A minibinder against a bacterial 3-hydroxyacyl-CoA dehydrogenase C-terminal domain-containing protein

The surface covered by the binder was made of two target helices and the loops beside them, a patch of leucine, isoleucine, alanine and glycine bordered by charged side chains. It belonged to a bacterial 3-hydroxyacyl-CoA dehydrogenase C-terminal domain-containing protein, and the sequence here may be just one domain of it. All structures and binding effects described below were predicted by computation, and none was measured in a laboratory.

Target sequence: MLQATRKEALNLLDLGIASVEDIDQAVIKGLGYPMGPFQLLDLTGIDLAYHVGMEKYQASGNEDDKPSPTIVEKFNKGEWGKKVGKGFYTY

Starting binder, 66 residues: LKELYRKSLKITDKALKSGKSPKEQAKQIAKEFKKLGLNVDVDDDDPGKTFTSIIVIVRIIGAIAA

The predicted pose of the binder on its target:
């Protein structure tokens, strides 16, 4: 999984530059990826991304390690991905 | 990958300075990106959607190259 791709995809979403689907499709079609960063987050789990990100942030104190506001929000809402039926997409 | 990013910025800048309509600018960028292996769906009815895809691709490449 490409950490830089995920981080920038979340930045673009949080800035309101593009939608979840538009970002995923641009990455899939434009760069030839088999799956978009948000599809992958839904597959691997937003809860996992939250916990890993929070642990790293707490250990480093680096604001760049802080999970995106969107990840925090979806974690708190129980929108953890495909395994629970909803993440960035609905299943 | 840094060279791909630099070329993508040059192509975009050239198209924006061309004096063409947004529709033609987006088509020009998409055509040149394809030569680099970057595929952009052109939406003839919504040039803004095409530019959104271009921006996402350029920003992702830039983030990976950094």
């Amino acid at each position: 999984m490409l950490q830089a791709t995920r981080k920038e995809a979340l930045n673009l979403l949080d800035l309101g530059i593009a939608s979840v689907e538009d970002i995923d499709q641009a990455v899939i079609k434009g760069l030839g990826y088999p799956m978009g960063p948000f599809q992958l987050l839904d597959l691997t789990g937003i809860d996992l991304a939250y916990h890993v990100g929070m642990e790293k942030y707490q250990a480093s104190g680096n604001e760049d390690d802080k999970p995106s506001p969107t990840i925090v929000e979806k974690f708190n809402k129980g929108e953890w991905g495909k395994k629970v039926g909803k993440g960035f997409y609905t299943y | 990958l840094k060279e791909l990013y630099r070329k993508s910025l040059k192509i975009t800048d050239k198209a924006l300075k061309s004096g063409k309509s947004p529709k033609e600018q987006a088509k020009q960028i998409a055509k040149e990106f394809k030569k680099l292996g970057l595929n952009v769906d052109v939406d003839d009815d919504d040039p803004g959607k095409t530019f959104t895809s271009i921006i996402v691709i350029v920003r992702i490449i830039g983030a990976i190259a950094a």

The binder lay on this patch mainly by its third helix. Binder T52, V56, I57, I60 and I61 covered the nonpolar surface, while R59 and A63 met target E8, the arginine through a salt bridge. From a binder loop, N39 made a backbone-to-backbone hydrogen bond with target G30, and D41 paired with target K29. Each step changed the best binder so far, called the parent sequence, and was judged against it.

Step 1. D41->L/K49->Y/R59->K was predicted to underperform the parent sequence by a wide margin. Binder D41 and R59 had formed salt bridges with target K29 and E8, and K49 had grazed target D22. The variant could not be placed reliably on the target, so its contacts were unknown. Leucine cannot form a salt bridge and lysine has less reach than arginine, but no single change could be blamed.

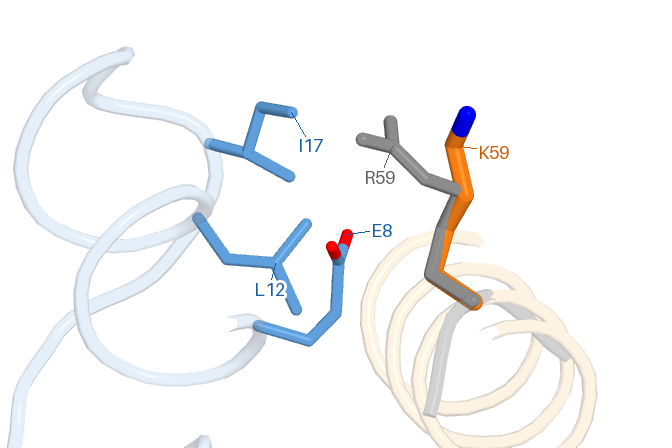
R59->K beside target E8, L12 and I17, with the old side chain in gray, the new one in orange and target residues in blue. Here and below, any dashes link polar atoms that lie close in one sampled model; the description keeps to bonds found in a majority of the models.

Step 2. S53->W/V56->M/R59->S was a predicted regression from the parent sequence. The tryptophan spread over target Q25, A26 and K29, where serine had only brushed A26, and the methionine added target A18 and D22 to the valine's L12, I23 and A26. However, S59 lost target L12 and the salt bridge to E8. The bridge from binder D41 also went, as did packing by T52 and I57, suggesting that the added bulk may have displaced neighboring contacts.

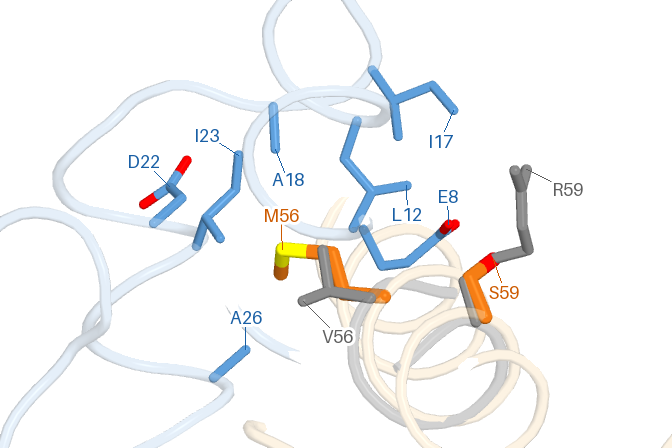
V56->M and R59->S with target E8, L12, A18, D22, I23 and A26.

Step 3. S53->I improved predicted target engagement and was carried forward. Where the serine had hardly reached target A26, isoleucine rested against both A26 and D22, although binder I57 eased off target G30. A medium-sized hydrophobic side chain probably covered the exposed alanine better than a small polar one could.

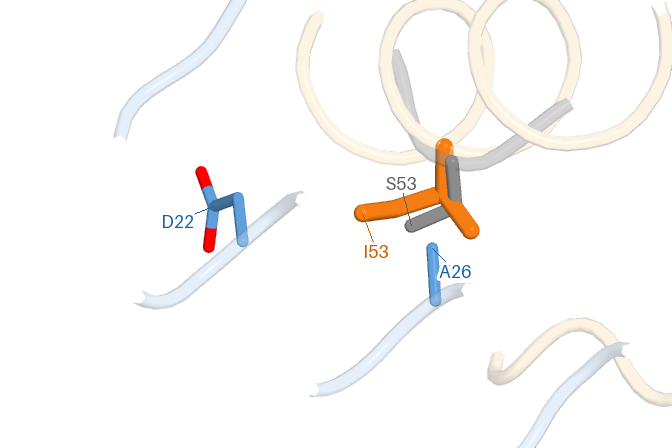
S53->I with target D22 and A26.

Step 4. According to the structural model, R59->G sharply decreased binding. The arginine had lain along target E8 and L12 while pairing with the E8 carboxylate, and glycine kept only a trace of contact with E8. Losing both packing and charge was the likely cause, perhaps compounded by glycine's tendency to destabilize a helix.

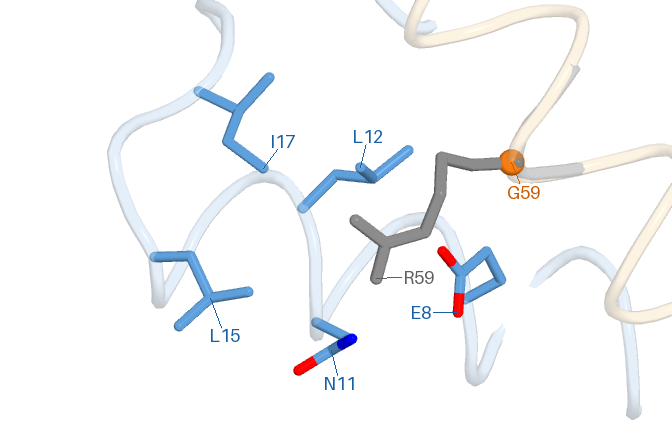
R59->G with target E8, N11, L12, L15 and I17.

Step 5. K49->E/I57->K/I64->V fell far short of the parent sequence in the prediction. In the parent, binder K49 formed a salt bridge with target D22, I57 sat loosely by target A26, G30 and L31, and I64 leaned on target M1. No dependable placement emerged for the variant. An acid facing D22 and a charge over the nonpolar patch were both plausible liabilities.

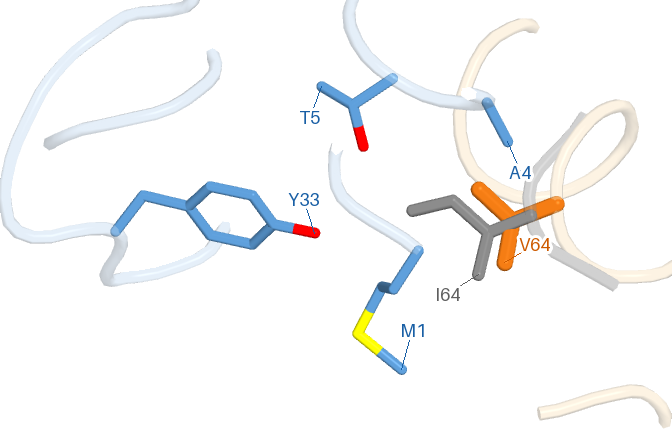
I64->V, with the variant laid onto the earlier design's pose, beside target M1, A4, T5 and Y33.

Step 6. K49->R/F51->L/I64->M was a computed improvement, and all three changes entered the parent sequence. The arginine kept the salt bridge to target D22, packed against that residue and added a hydrogen bond to target Q25, as its broad guanidinium group allows. Binder position 51 made no consistent contact before or after. M64 exchanged packing on target M1 for light contact with A4, T5, L31 and Y33, and binder I57 settled onto target A26 and G30. The arginine offered the most visible explanation, but its share was not isolated.

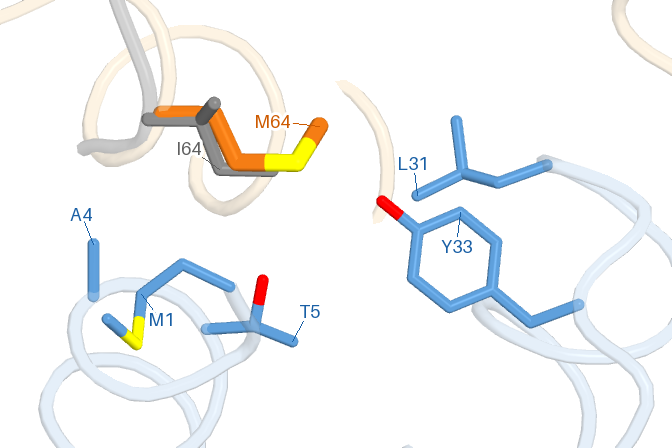
I64->M with target M1, A4, T5, L31 and Y33.

Step 7. D41->N/R49->F/I57->V greatly reduced modelled engagement of the target. Neutral N41 only skimmed target K29, and F49 still lay against target D22 but had neither the salt bridge nor the hydrogen bond to Q25. The shorter V57 kept target A26 and lost G30, while binder T52 shifted from target A18 to I17. Removing the charge pairs along this edge probably accounted for much of the drop.

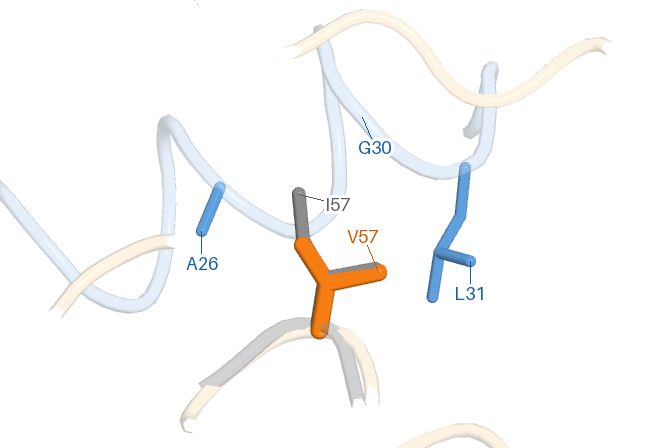
I57->V with target A26, G30 and L31.

Step 8. In the model, G37->K/R49->Y/I60->L strongly decreased binding. K37 grazed target G30 just as the glycine had. Y49 hydrogen-bonded to target D22 but gave up the charge pair and the link to Q25, and L60 kept target E8 and A9 while trading T5 and L31 for L12. Binder T52 also left target A18, and I53 and V56 left target A26, so the helix seemed less well seated overall.

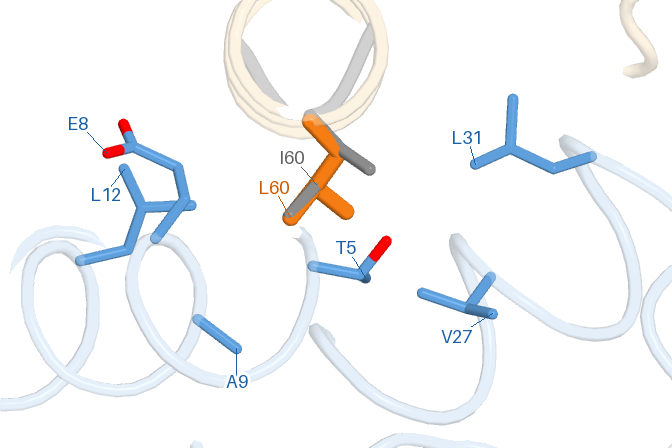
I60->L with target T5, E8, A9, L12, V27 and L31.

Step 9. D41->E was predicted to match the parent sequence, near enough, and was not kept. Glutamate formed the same salt bridge with target K29 as aspartate, so the loop and the flexible lysine apparently accommodated the extra methylene.

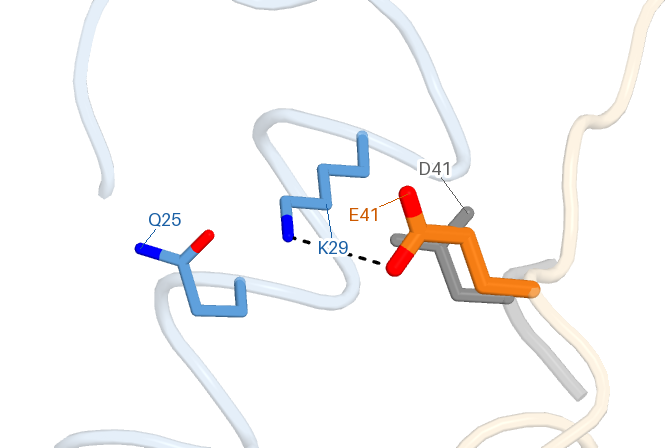
D41->E with target Q25 and K29.

Step 10. L38->F/R59->E/M64->Q was a large predicted regression. Some glancing contacts became closer, with F38 packing against target G30 and L31 and Q64 hydrogen-bonding to target T5 and Y33. E59 still lay on target E8 and L12, but it put a negative charge beside E8 where a salt bridge had been. That repulsion plausibly outweighed anything gained elsewhere.

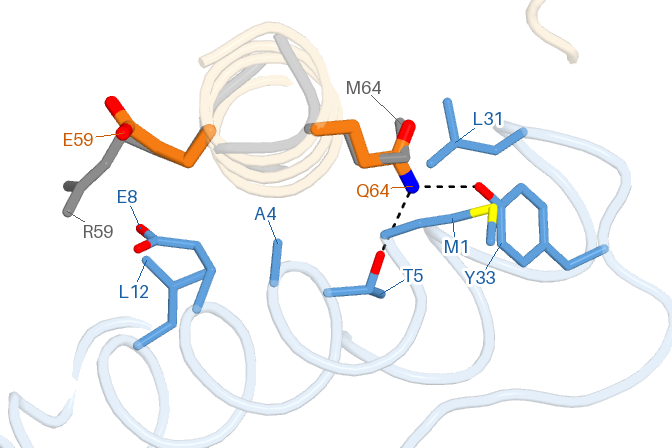
R59->E and M64->Q with target T5, E8, L12, L31 and Y33.

Step 11. S8->A gave computed engagement comparable to the parent sequence, and the serine stayed. This position in the binder's first helix had no persistent target contact with either side chain. Binder R49 lost its packing against target D22, though not its salt bridge, at no evident cost.

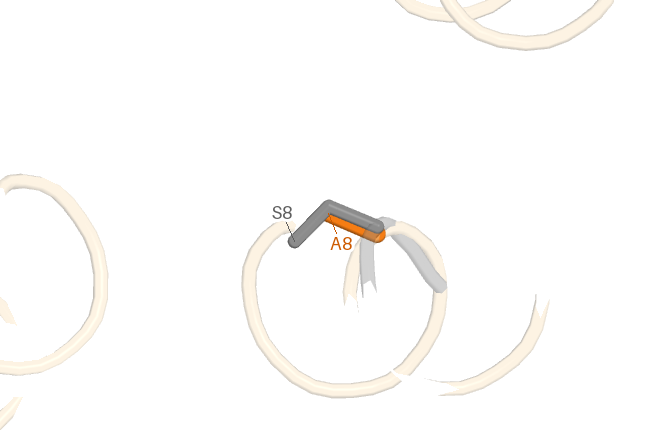
S8->A in the binder, with no target residue near enough to be drawn.

Step 12. According to the model, R59->I decreased binding. Isoleucine preserved the packing against target E8 and L12 but could not form the salt bridge, and binder I60 lost target A9. The penalty was milder than glycine's had been on the earlier parent, which suggested that arginine contributed through both its aliphatic stem and its charged tip.

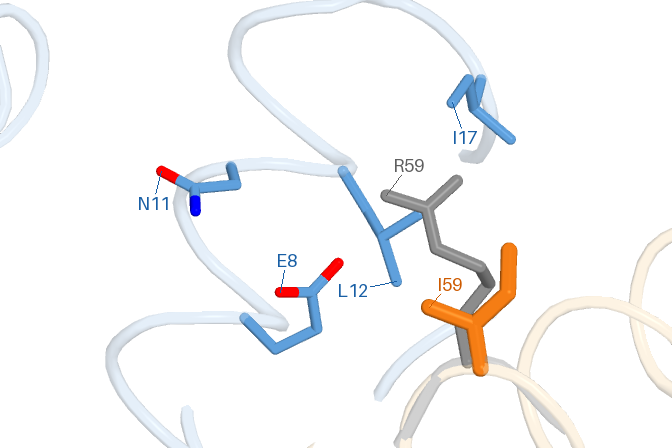
R59->I with target E8, N11, L12 and I17.

Step 13. R49->K/I53->S/M64->A heavily underperformed the parent sequence in the prediction. K49 scarcely reached target D22 and lost the bond to Q25, S53 gave up packing on target D22 and A26, and A64 made only faint contact with target M1 and T5. Lysine had bridged to D22 when binder position 53 was isoleucine, so I53 may have helped to position its charged neighbor.

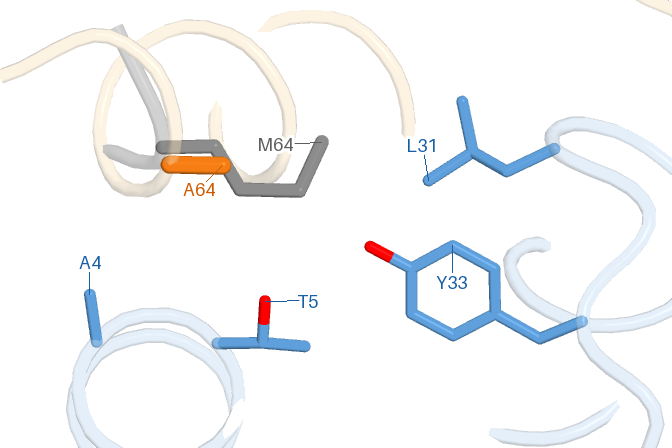
M64->A with target A4, T5, L31 and Y33.

Step 14. R49->I/R59->S/I61->V was a steep computed regression. I49 lost the polar links to target D22 and Q25, S59 stayed against target E8 and L12 without a salt bridge, and the smaller V61 drew back from target L31. The loss of both arginines was a likely cause, though it could not be separated from the thinner packing.

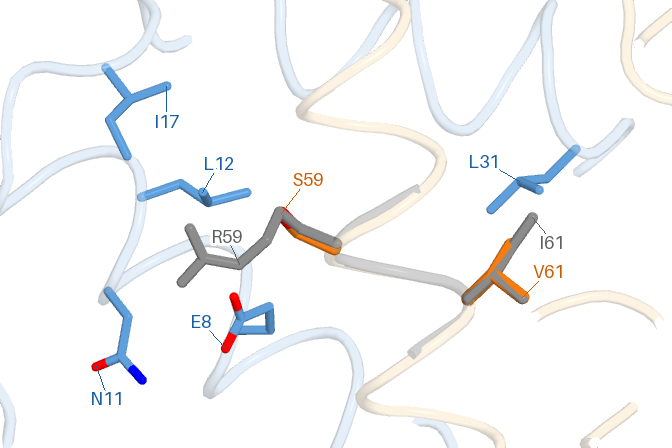
R59->S and I61->V with target E8, N11, L12, I17 and L31.

Step 15. I60->T reduced predicted target engagement. The isoleucine had fitted among target T5, E8, A9 and L31, spanning both helices, whereas threonine retained only L31. Although also beta-branched, it was presumably too small and polar to fill that space.

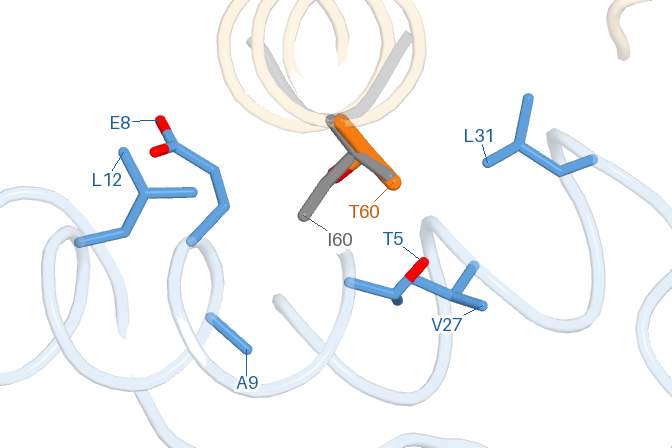
I60->T with target T5, E8, A9, L12, V27 and L31.

Step 16. In the structural model, I53->E greatly decreased binding. Glutamate stayed on target A26 but left D22, and packing was also lost between binder R49 and target D22 and between binder I57 and target A26. A new hydrogen bond from binder N39 to the backbone of target K29 did not compensate. A carboxylate probably suited neither the nonpolar alanine nor the nearby aspartate.

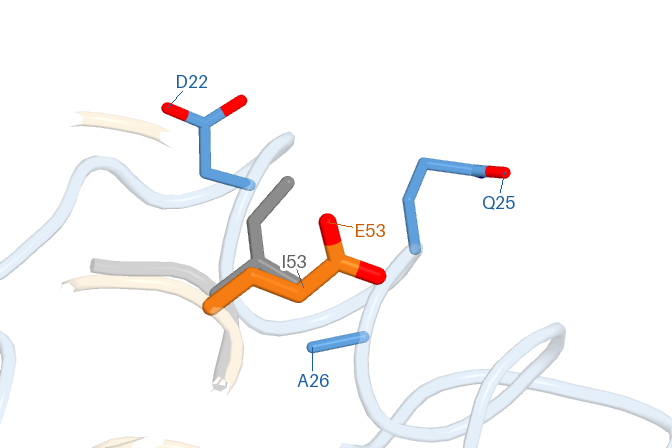
I53->E with target D22, Q25 and A26.

The best design overall was the one from step 6, carrying K49->R/F51->L/S53->I/I64->M. It was predicted to be far better than the starting binder, and its interface was modelled with confidence.

Final binder: LKELYRKSLKITDKALKSGKSPKEQAKQIAKEFKKLGLNVDVDDDDPGRTLTIIIVIVRIIGAMAA

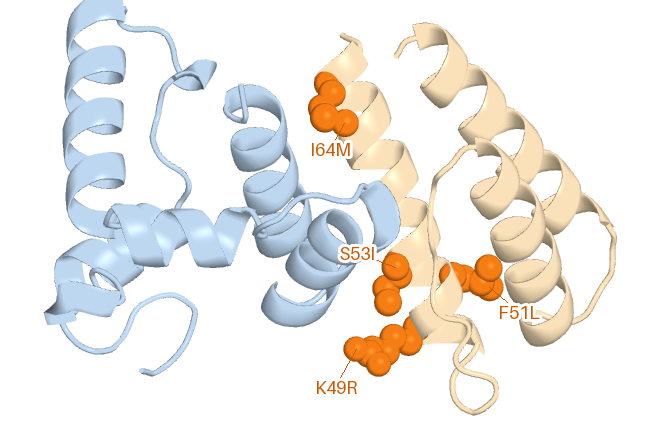
The whole final complex, with the target in pale blue, the binder in pale orange and the side chains that differ from the start as orange spheres.

For this target, the predictions favored a helix with a hydrophobic face flanked by complementary charges. Isoleucine suited binder position 53, over target A26, better than serine or glutamate, and suited position 60, between the target helices, better than threonine. Binder T52, V56, I57, I61 and A63 completed the face, and N39 tied the loop to the target backbone, though none of these was changed alone.

Around that face, the predictions favored arginine at binder position 59 opposite target E8, and accepted either acid at position 41 opposite target K29. Arginine also appeared best at position 49, opposite target D22 and Q25, although that evidence, like that for binder L51 and M64, came only from combined changes. The features to avoid, judging by the designs predicted to fare worse, were acids facing target E8 or D22, neutral replacements for the salt-bridging residues, smaller or polar side chains on the hydrophobic face, and added bulk that gained local contacts while others were lost.